# Designing a minibinder against an Actinomycetes acyl-CoA thioesterase

The target was an acyl-CoA thioesterase from Actinomycetes.

Target sequence: MSEIVAARTPSYSRIELATVTSRAQANLLGNIHGGEVVKLADSAAGIVAQRHSGGPAVTAALDEMAFLEPVRVGDIVRTFAQINWVGSSSMEIGVRIETQPWDEATVLRHVGSAYFVFVAIDGAGAARPVPELEPENDDDRRRMREAGIRRAHRLARRQEIDAARLTP

Starting minibinder: GTIRIFVSPDDLERYMDALELIYAILEAAGDSEENLKARAIVSKVELKMGKKLEKARANGEPSVFVVLTDEFLNS

Computed backbone of the complex, before any changes:
């Protein structure tokens, strides 16, 4: 007998994280390594996945990641993570990435966006069902439709690449 | 052999999410010939299921039928 699992809104799990960057994370030109930015985005997305699902979840894919501007040493990196779509146990979380100078209340710059796929798991590591997602507005409904498009393309691309790898 | 799956759209979604997790595990295990073959089977099946699910939900169908032949799985 499964428990009653109420639907949850994007607002229920949404999160913003902020981190001050340091020289240890930078390349020789003073730009923060892209991998450090991805790590921050994944962490924010993971929190959203755990909040929505009510338990542990693992990253299954990074569907898309785009960098528009460099992140520099001394920038504050802000990640805004929100759930876009759910399957039965799977979730797509979008992360917007912005920066601002550490010592100044200046305009936040949009540095990039990322879309992660997480799967909720139980104590045995098997897929665990998640609550349904109840959109709050038309932007949420748009994000759900866009996530569906990304899923379809990801499955098709994955199959094509796997098939190609079997060809001598 | 032929595998015939006749389930609700919600059940098919559950199977696809389990396959997603299995795929992630296989991907992390490396690119041995055996793992690449297994991944190819999983991705092929998940794509077919996804197409069937999308069509069934668009048409409001209460059931989804998926056929997996040996030829399909081994091609």
């Amino acid at each position: 007998m499964s428990e009653i699992v109420a639907a949850r809104t994007p607002s229920y799990s949404r999160i913003e994280l902020a981190t001050v960057t340091s020289r240890a994370q930078a390349n020789l030109l003073g730009n923060i390594h892209g991998g450090e930015v991805v790590k921050l985005a994944d962490s924010a997305a993971g929190i959203v996945a755990q909040r929505h699902s009510g338990g542990p979840a693992v990253t299954a894919a990074l569907d898309e990641m785009a960098f528009l501007e460099p992140v520099r040493v001394g920038d504050i990196v802000r990640t805004f993570a929100q759930i876009n779509w759910v399957g039965s146990s799977s979730m797509e979380i979008g992360v917007r990435i912005e920066t601002q100078p550490w010592d100044e209340a200046t305009v936040l710059r949009h540095v990039g966006s990322a879309y992660f796929v997480f799967v909720a798991i139980d104590g045995a590591g098997a897929a665990r069902p998640v609550p349904e997602l109840e959109p709050e507005n038309d932007d949420d409904r748009r994000r759900m439709r866009e996530a569906g498009i990304r899923r379809a393309h990801r499955l098709a691309r994955r199959q094509e690449i796997d098939a190609a790898r079997l060809t001598p | 052999g032929t595998i015939r799956i006749f389930v609700s759209p919600d059940d098919l979604e559950r199977y696809m999410d389990a396959l997603e997790l299995i795929y992630a595990i296989l991907e992390a295990a490396g690119d041995s010939e055996e793992n690449l073959k297994a991944r190819a089977i999983v991705s092929k099946v998940e794509l077919k299921m996804g197409k069937k699910l999308e069509k069934a939900r668009a048409n409001g169908e209460p059931s989804v039928f998926v056929v997996l032949t040996d030829e399909f799985l081994n091609s």

All structures here were computed rather than measured, so every effect on binding is a prediction.

## Round 1: R39Q and G50F

With R39Q and G50F, predicted binding was stronger than for the starting design. In the binder's second helix, Gly50 had made no steady contact, whereas Phe50 packed against the target's Arg151, Ala152 and Leu155. Gln39 gave up Arg39's salt bridge to target Asp162 but also removed a positive charge near target Arg165. Binder Asp17 lost its salt bridge to Arg151.

The new aromatic packing is a plausible source of the gain, though neither substitution was tested alone. This variant became the reference.

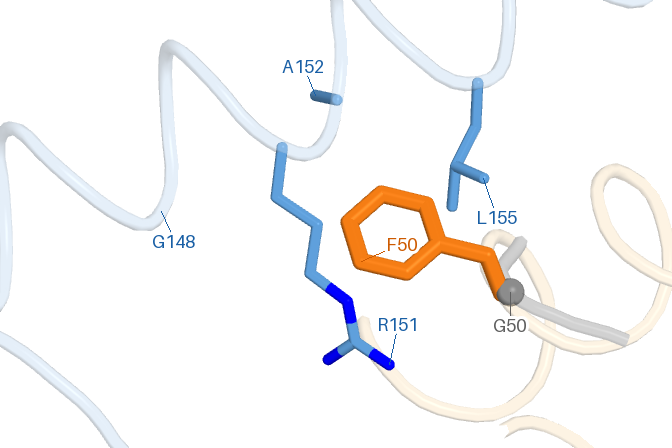
G50F beside target Arg151, Ala152 and Leu155, with the old side chain in gray, the new one in orange and target residues in blue. Here and below, any dashes link polar atoms that lie close in one sampled model; the description keeps to bonds found in a majority of the models.

## Round 2: E13M

E13M, compared with the reference, was predicted to reduce affinity sharply. Methionine still lay against the target's Gly87 and Ser88 but could not replace Glu13's salt bridge to Arg151. One turn along the first helix, binder Asp17 lost its hydrogen bonds to target Ser90. New contacts from binder Glu46 and Phe50 did not compensate, suggesting that Glu13 helped anchor this helix.

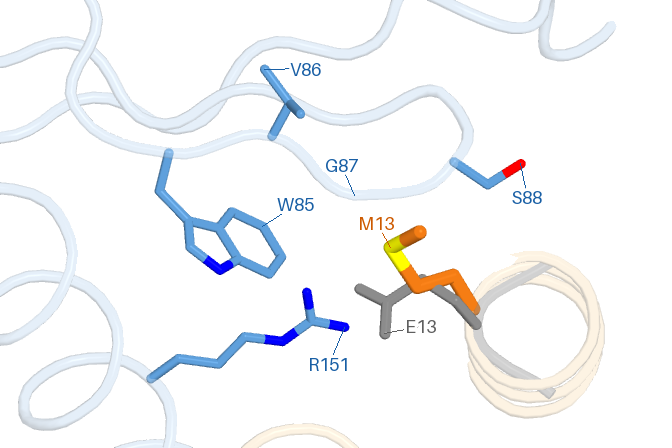
E13M with target Gly87, Ser88 and Arg151.

## Round 3: Y23F and L36T

Together, Y23F and L36T weakened modelled binding. Phe23 kept the tyrosine's packing against target Arg158 and Asp162 but, lacking the hydroxyl, lost the hydrogen bond to Asp162. Binder position 36 only grazed the target with either side chain. The missing hydrogen bond is the likelier cause, though L36T may have contributed.

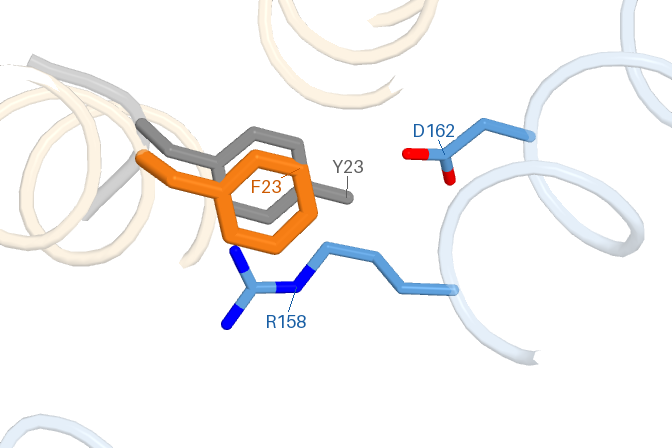
Y23F with target Arg158 and Asp162.

## Round 4: E46Q

Predicted binding for the E46Q variant was stronger than for the reference. Glutamine kept the packing against target Leu155 and replaced the salt bridge to Arg158 with a hydrogen bond, while binder Glu20 gained contact with target Val119. Since Glu20 already paired with Arg158, a neutral partner may have suited this spot better than another acid. E46Q was carried forward.

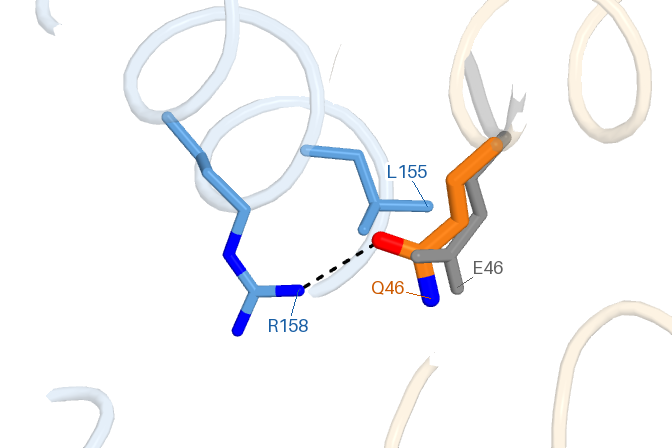
E46Q with target Leu155 and Arg158.

## Round 5: Y23I

Y23I, compared with the reference, was predicted to lower affinity. Isoleucine still touched target Arg158 but lost both the packing and the hydrogen bond with Asp162. A new salt bridge from binder Glu27 to Arg158 did not make up for it. As in round 3, reaching Asp162 with a hydrogen bond donor appeared to matter.

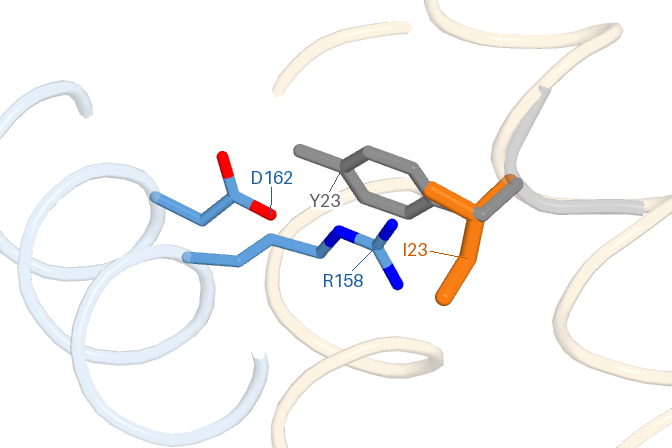
Y23I with target Arg158 and Asp162.

## Round 6: Y23W, S43T and Q46I

The combination of Y23W, S43T and Q46I greatly weakened computed binding. Trp23 and Thr43 preserved their predecessors' contacts, including hydrogen bonds to target Asp162, and Thr43 added one to Arg158. Ile46 kept its packing on Leu155 but could not hydrogen bond to Arg158.

Farther away, binder Asp17 lost its hold on target Ser90, and binder Asp10 came near the like-charged target Glu132. The bulkier side chains at 23 and 43 may have disturbed the fit, but no single substitution can be blamed.

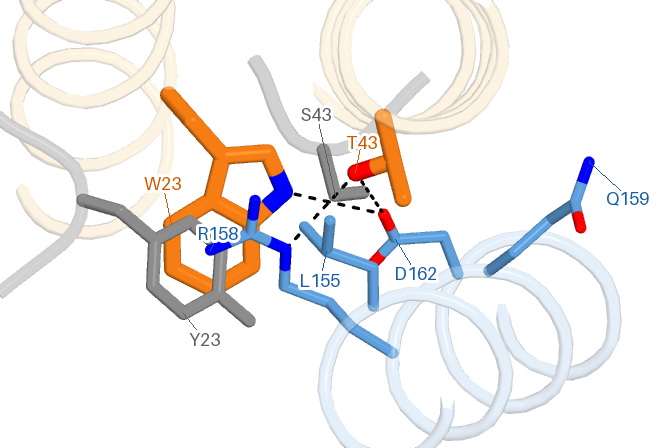
S43T and Y23W with target Arg158, Gln159 and Asp162.

## Round 7: E20K

Predicted binding for the E20K variant was far weaker than for the reference, and no reliable bound arrangement emerged. Glu20 had packed against target Val119 and formed salt bridges with Arg154 and Arg158. Lysine probably turned that attraction into repulsion.

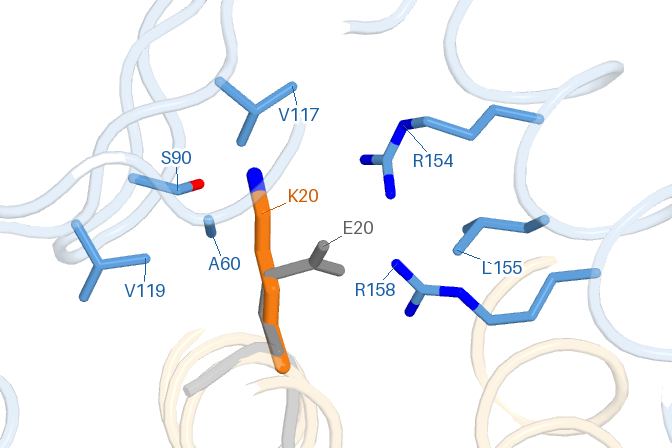
E20K laid onto the earlier design's pose, with target Val119, Arg154 and Arg158.

## Round 8: D31Q, L36F and S43R

D31Q, L36F and S43R together were predicted to reduce affinity severely, leaving the binder's placement uncertain. Binder Asp31, in a loop, and Leu36 had only brushed the target. Ser43, however, had nestled against target Arg158 and Gln159 while hydrogen bonding to Asp162. A long, positive arginine could plausibly crowd that space, although it was not tested alone.

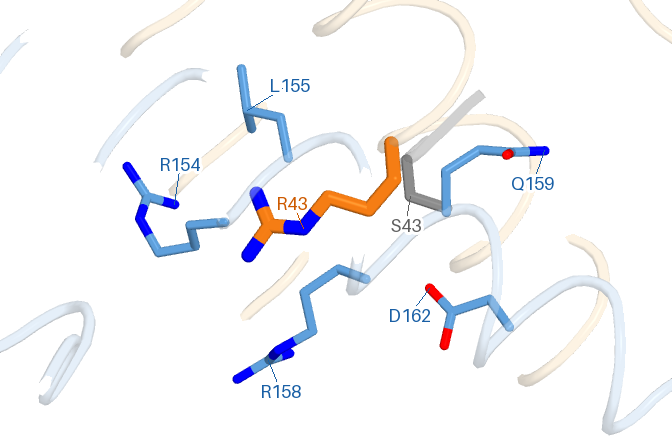
S43R with target Arg158, Gln159 and Asp162.

## Round 9: A40R and Q46R

A40R and Q46R weakened predicted binding drastically, again with no dependable model of the complex. Binder Ala40 had fitted against target Asp162 and Leu166, where arginine may have been too large. Arg46 would replace a hydrogen bond partner of target Arg158 with a like charge. Either could explain the loss.

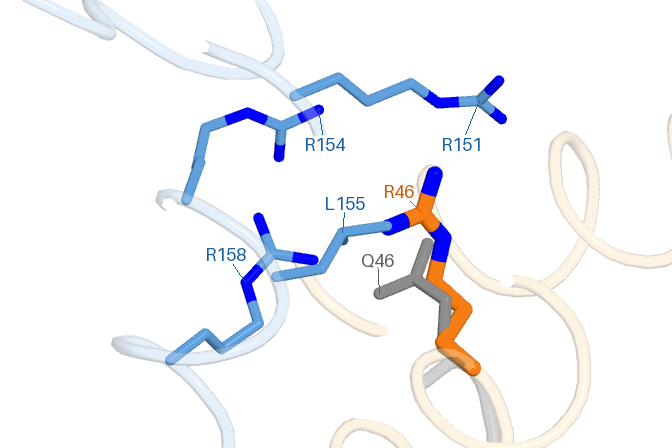
Q46R laid onto the earlier design's pose, with target Arg151, Arg154, Leu155 and Arg158.

## Round 10: R14A, M16I and Q39R

With R14A, M16I and Q39R, modelled binding was stronger than for the reference. Arg39 returned, restoring its salt bridge to target Asp162 along with its proximity to Arg165. Ala14 gave up most of the arginine's contact with target Ser88, and Ile16, like the methionine before it, hardly reached the target.

The restored bridge may have helped, as may removing a positive charge from a helix facing several target arginines. The effects could not be separated, and all three substitutions entered the reference.

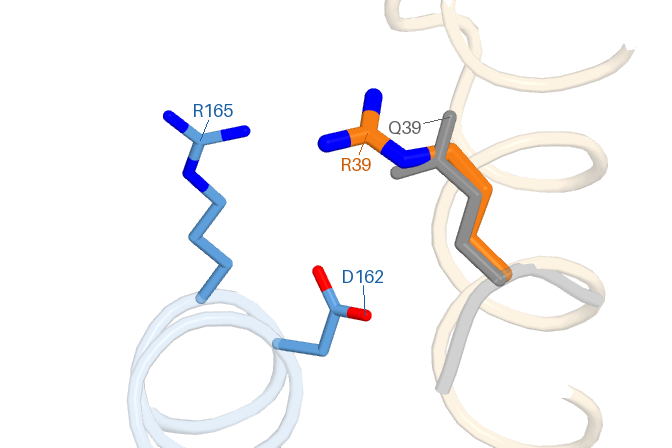
Q39R with target Asp162 and Arg165.

## Round 11: I16D

I16D, compared with the reference, was predicted to cut affinity sharply. Where Ile16 had only skimmed target Arg151, Asp16 formed a salt bridge with it. But the binder shifted, and its Glu13 lost contact with Arg151, Gly87 and Ser88, while its Leu36 and Lys37 settled against target Leu166. The new acid seemed to compete for Arg151 at the expense of a more useful anchor.

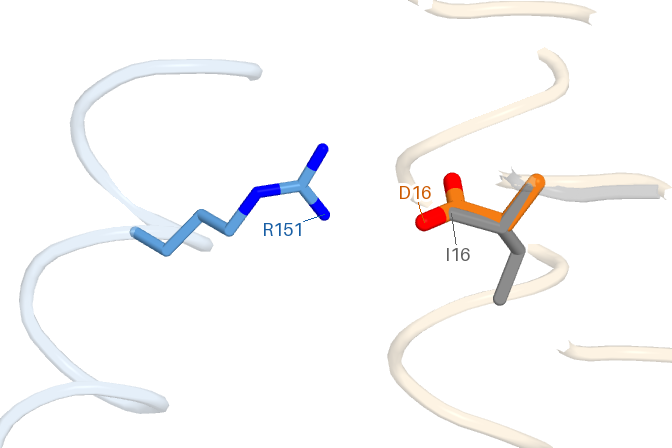
I16D with target Arg151, the old binder laid onto the new pose.

## Round 12: R4P and D10E

R4P and D10E together weakened computed binding. Neither binder position touched the target steadily before or after, so contacts do not explain the result. Proline might have disrupted the binder's first strand.

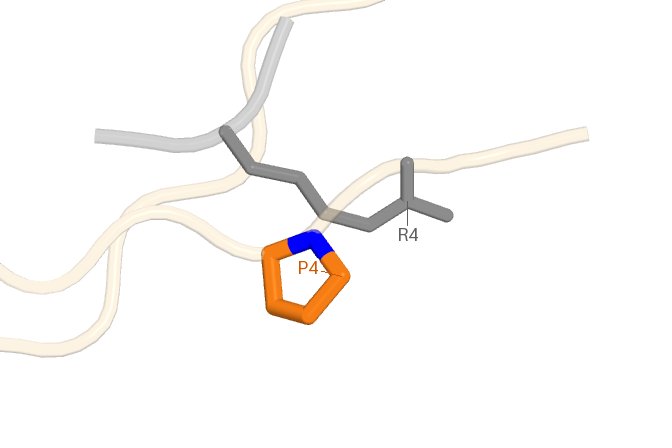
R4P, with no target residue close enough to draw.

## Round 13: T2S

Predicted binding for the T2S variant was about level with the reference, which was retained. Neither side chain, on the binder's first strand, engaged the target. Binder Leu21 lost contact with target Val119 at no evident cost.

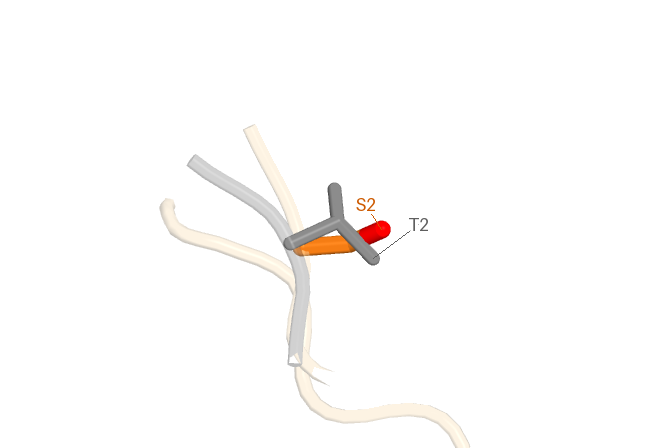
T2S, with no target residue close enough to draw.

## Round 14: D10E and N74S

D10E and N74S, compared with the reference, were predicted to reduce affinity. These positions, in the binder's first and third helices, made no lasting target contact in either design. Sharing D10E with round 12 casts suspicion on that substitution, but it was never tried alone.

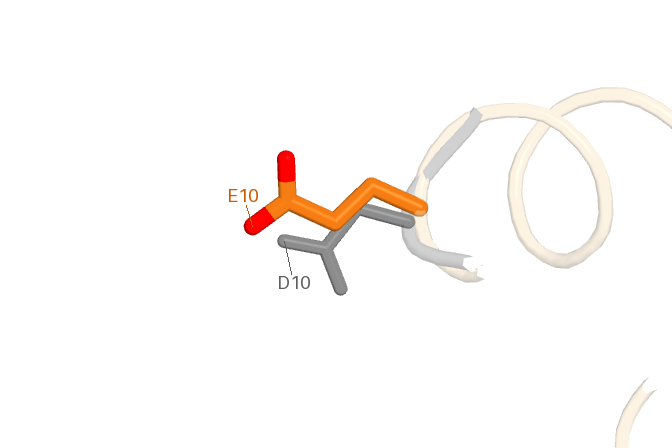
D10E, with no target residue close enough to draw.

## Round 15: K55A

K55A left predicted binding essentially as it was and was not adopted. Neither lysine nor alanine at this second-helix position engaged the target. Binder Leu21 again slipped off target Val119, suggesting that this contact was dispensable.

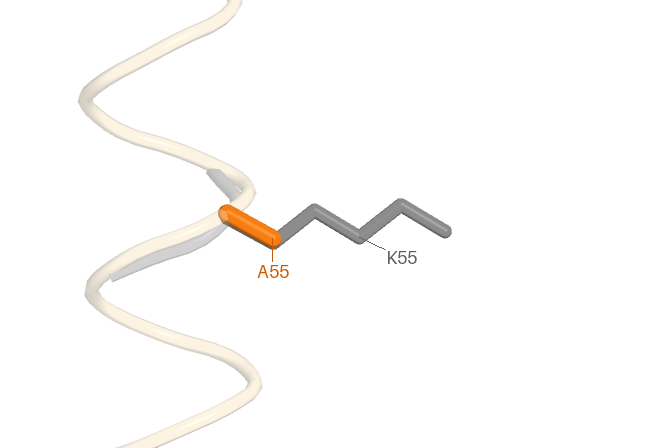
K55A, with no target residue close enough to draw.

## Round 16: I25L, E33L and F65S

With I25L, E33L and F65S, modelled binding was weaker than for the reference. Binder Leu33 gained a faint contact with target Leu166, while positions 25 and 65 stayed out of the interface. Losing a large hydrophobic side chain from the second strand may have loosened the binder's fold, but the contacts offer no explanation.

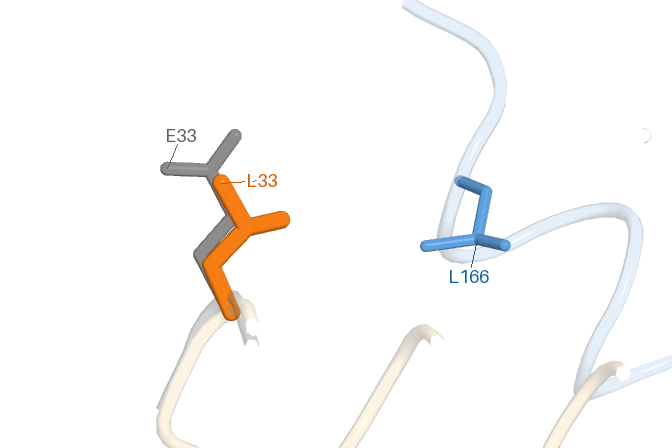
E33L with target Leu166.

## The final design

The best design came from round 10 and differed from the start by R14A, M16I, E46Q and G50F. It was predicted to bind far more strongly than the starting minibinder, with a confidently modelled interface.

Final sequence: GTIRIFVSPDDLEAYIDALELIYAILEAAGDSEENLKARAIVSKVQLKMFKKLEKARANGEPSVFVVLTDEFLNS

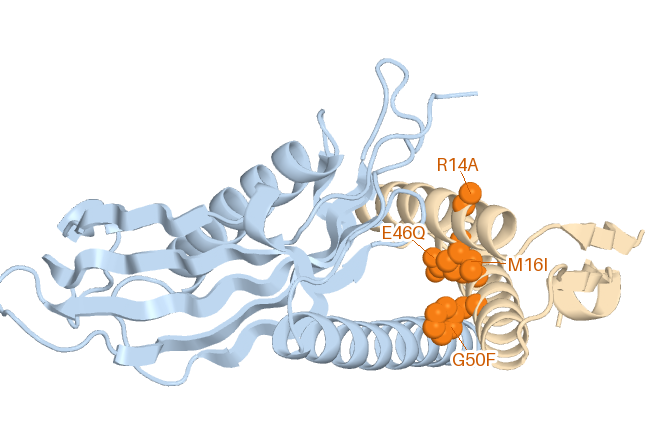
The final complex, with the target in pale blue, the binder in pale orange and side chains that differ from the start as orange spheres.

## What this target wants from a binder

On the binder's first helix, the predictions favor acids at 13, 17 and 20, facing the target's Arg151, Arg154 and Arg158, with Asp17 also hydrogen bonding to the backbone from Ser88 to Ser90. Leu21, never varied, supplies hydrophobic packing near target Ile121. Position 23 appears best served by tyrosine, which both packs and donates a hydrogen bond to target Asp162.

On the second helix, the favored design has Arg39 paired with Asp162, small side chains at 40 and 43, and a neutral, polar glutamine at 46. Hydrophobic Leu47 and Phe50 cover the patch around target Leu155.

The predictions argue against removing the charge at 13, reversing it at 20 or adding a competing acid at 16. Variants with arginine at 43, or at 40 and 46, also fared badly, though only in combinations. Substitutions away from the interface brought no predicted gain.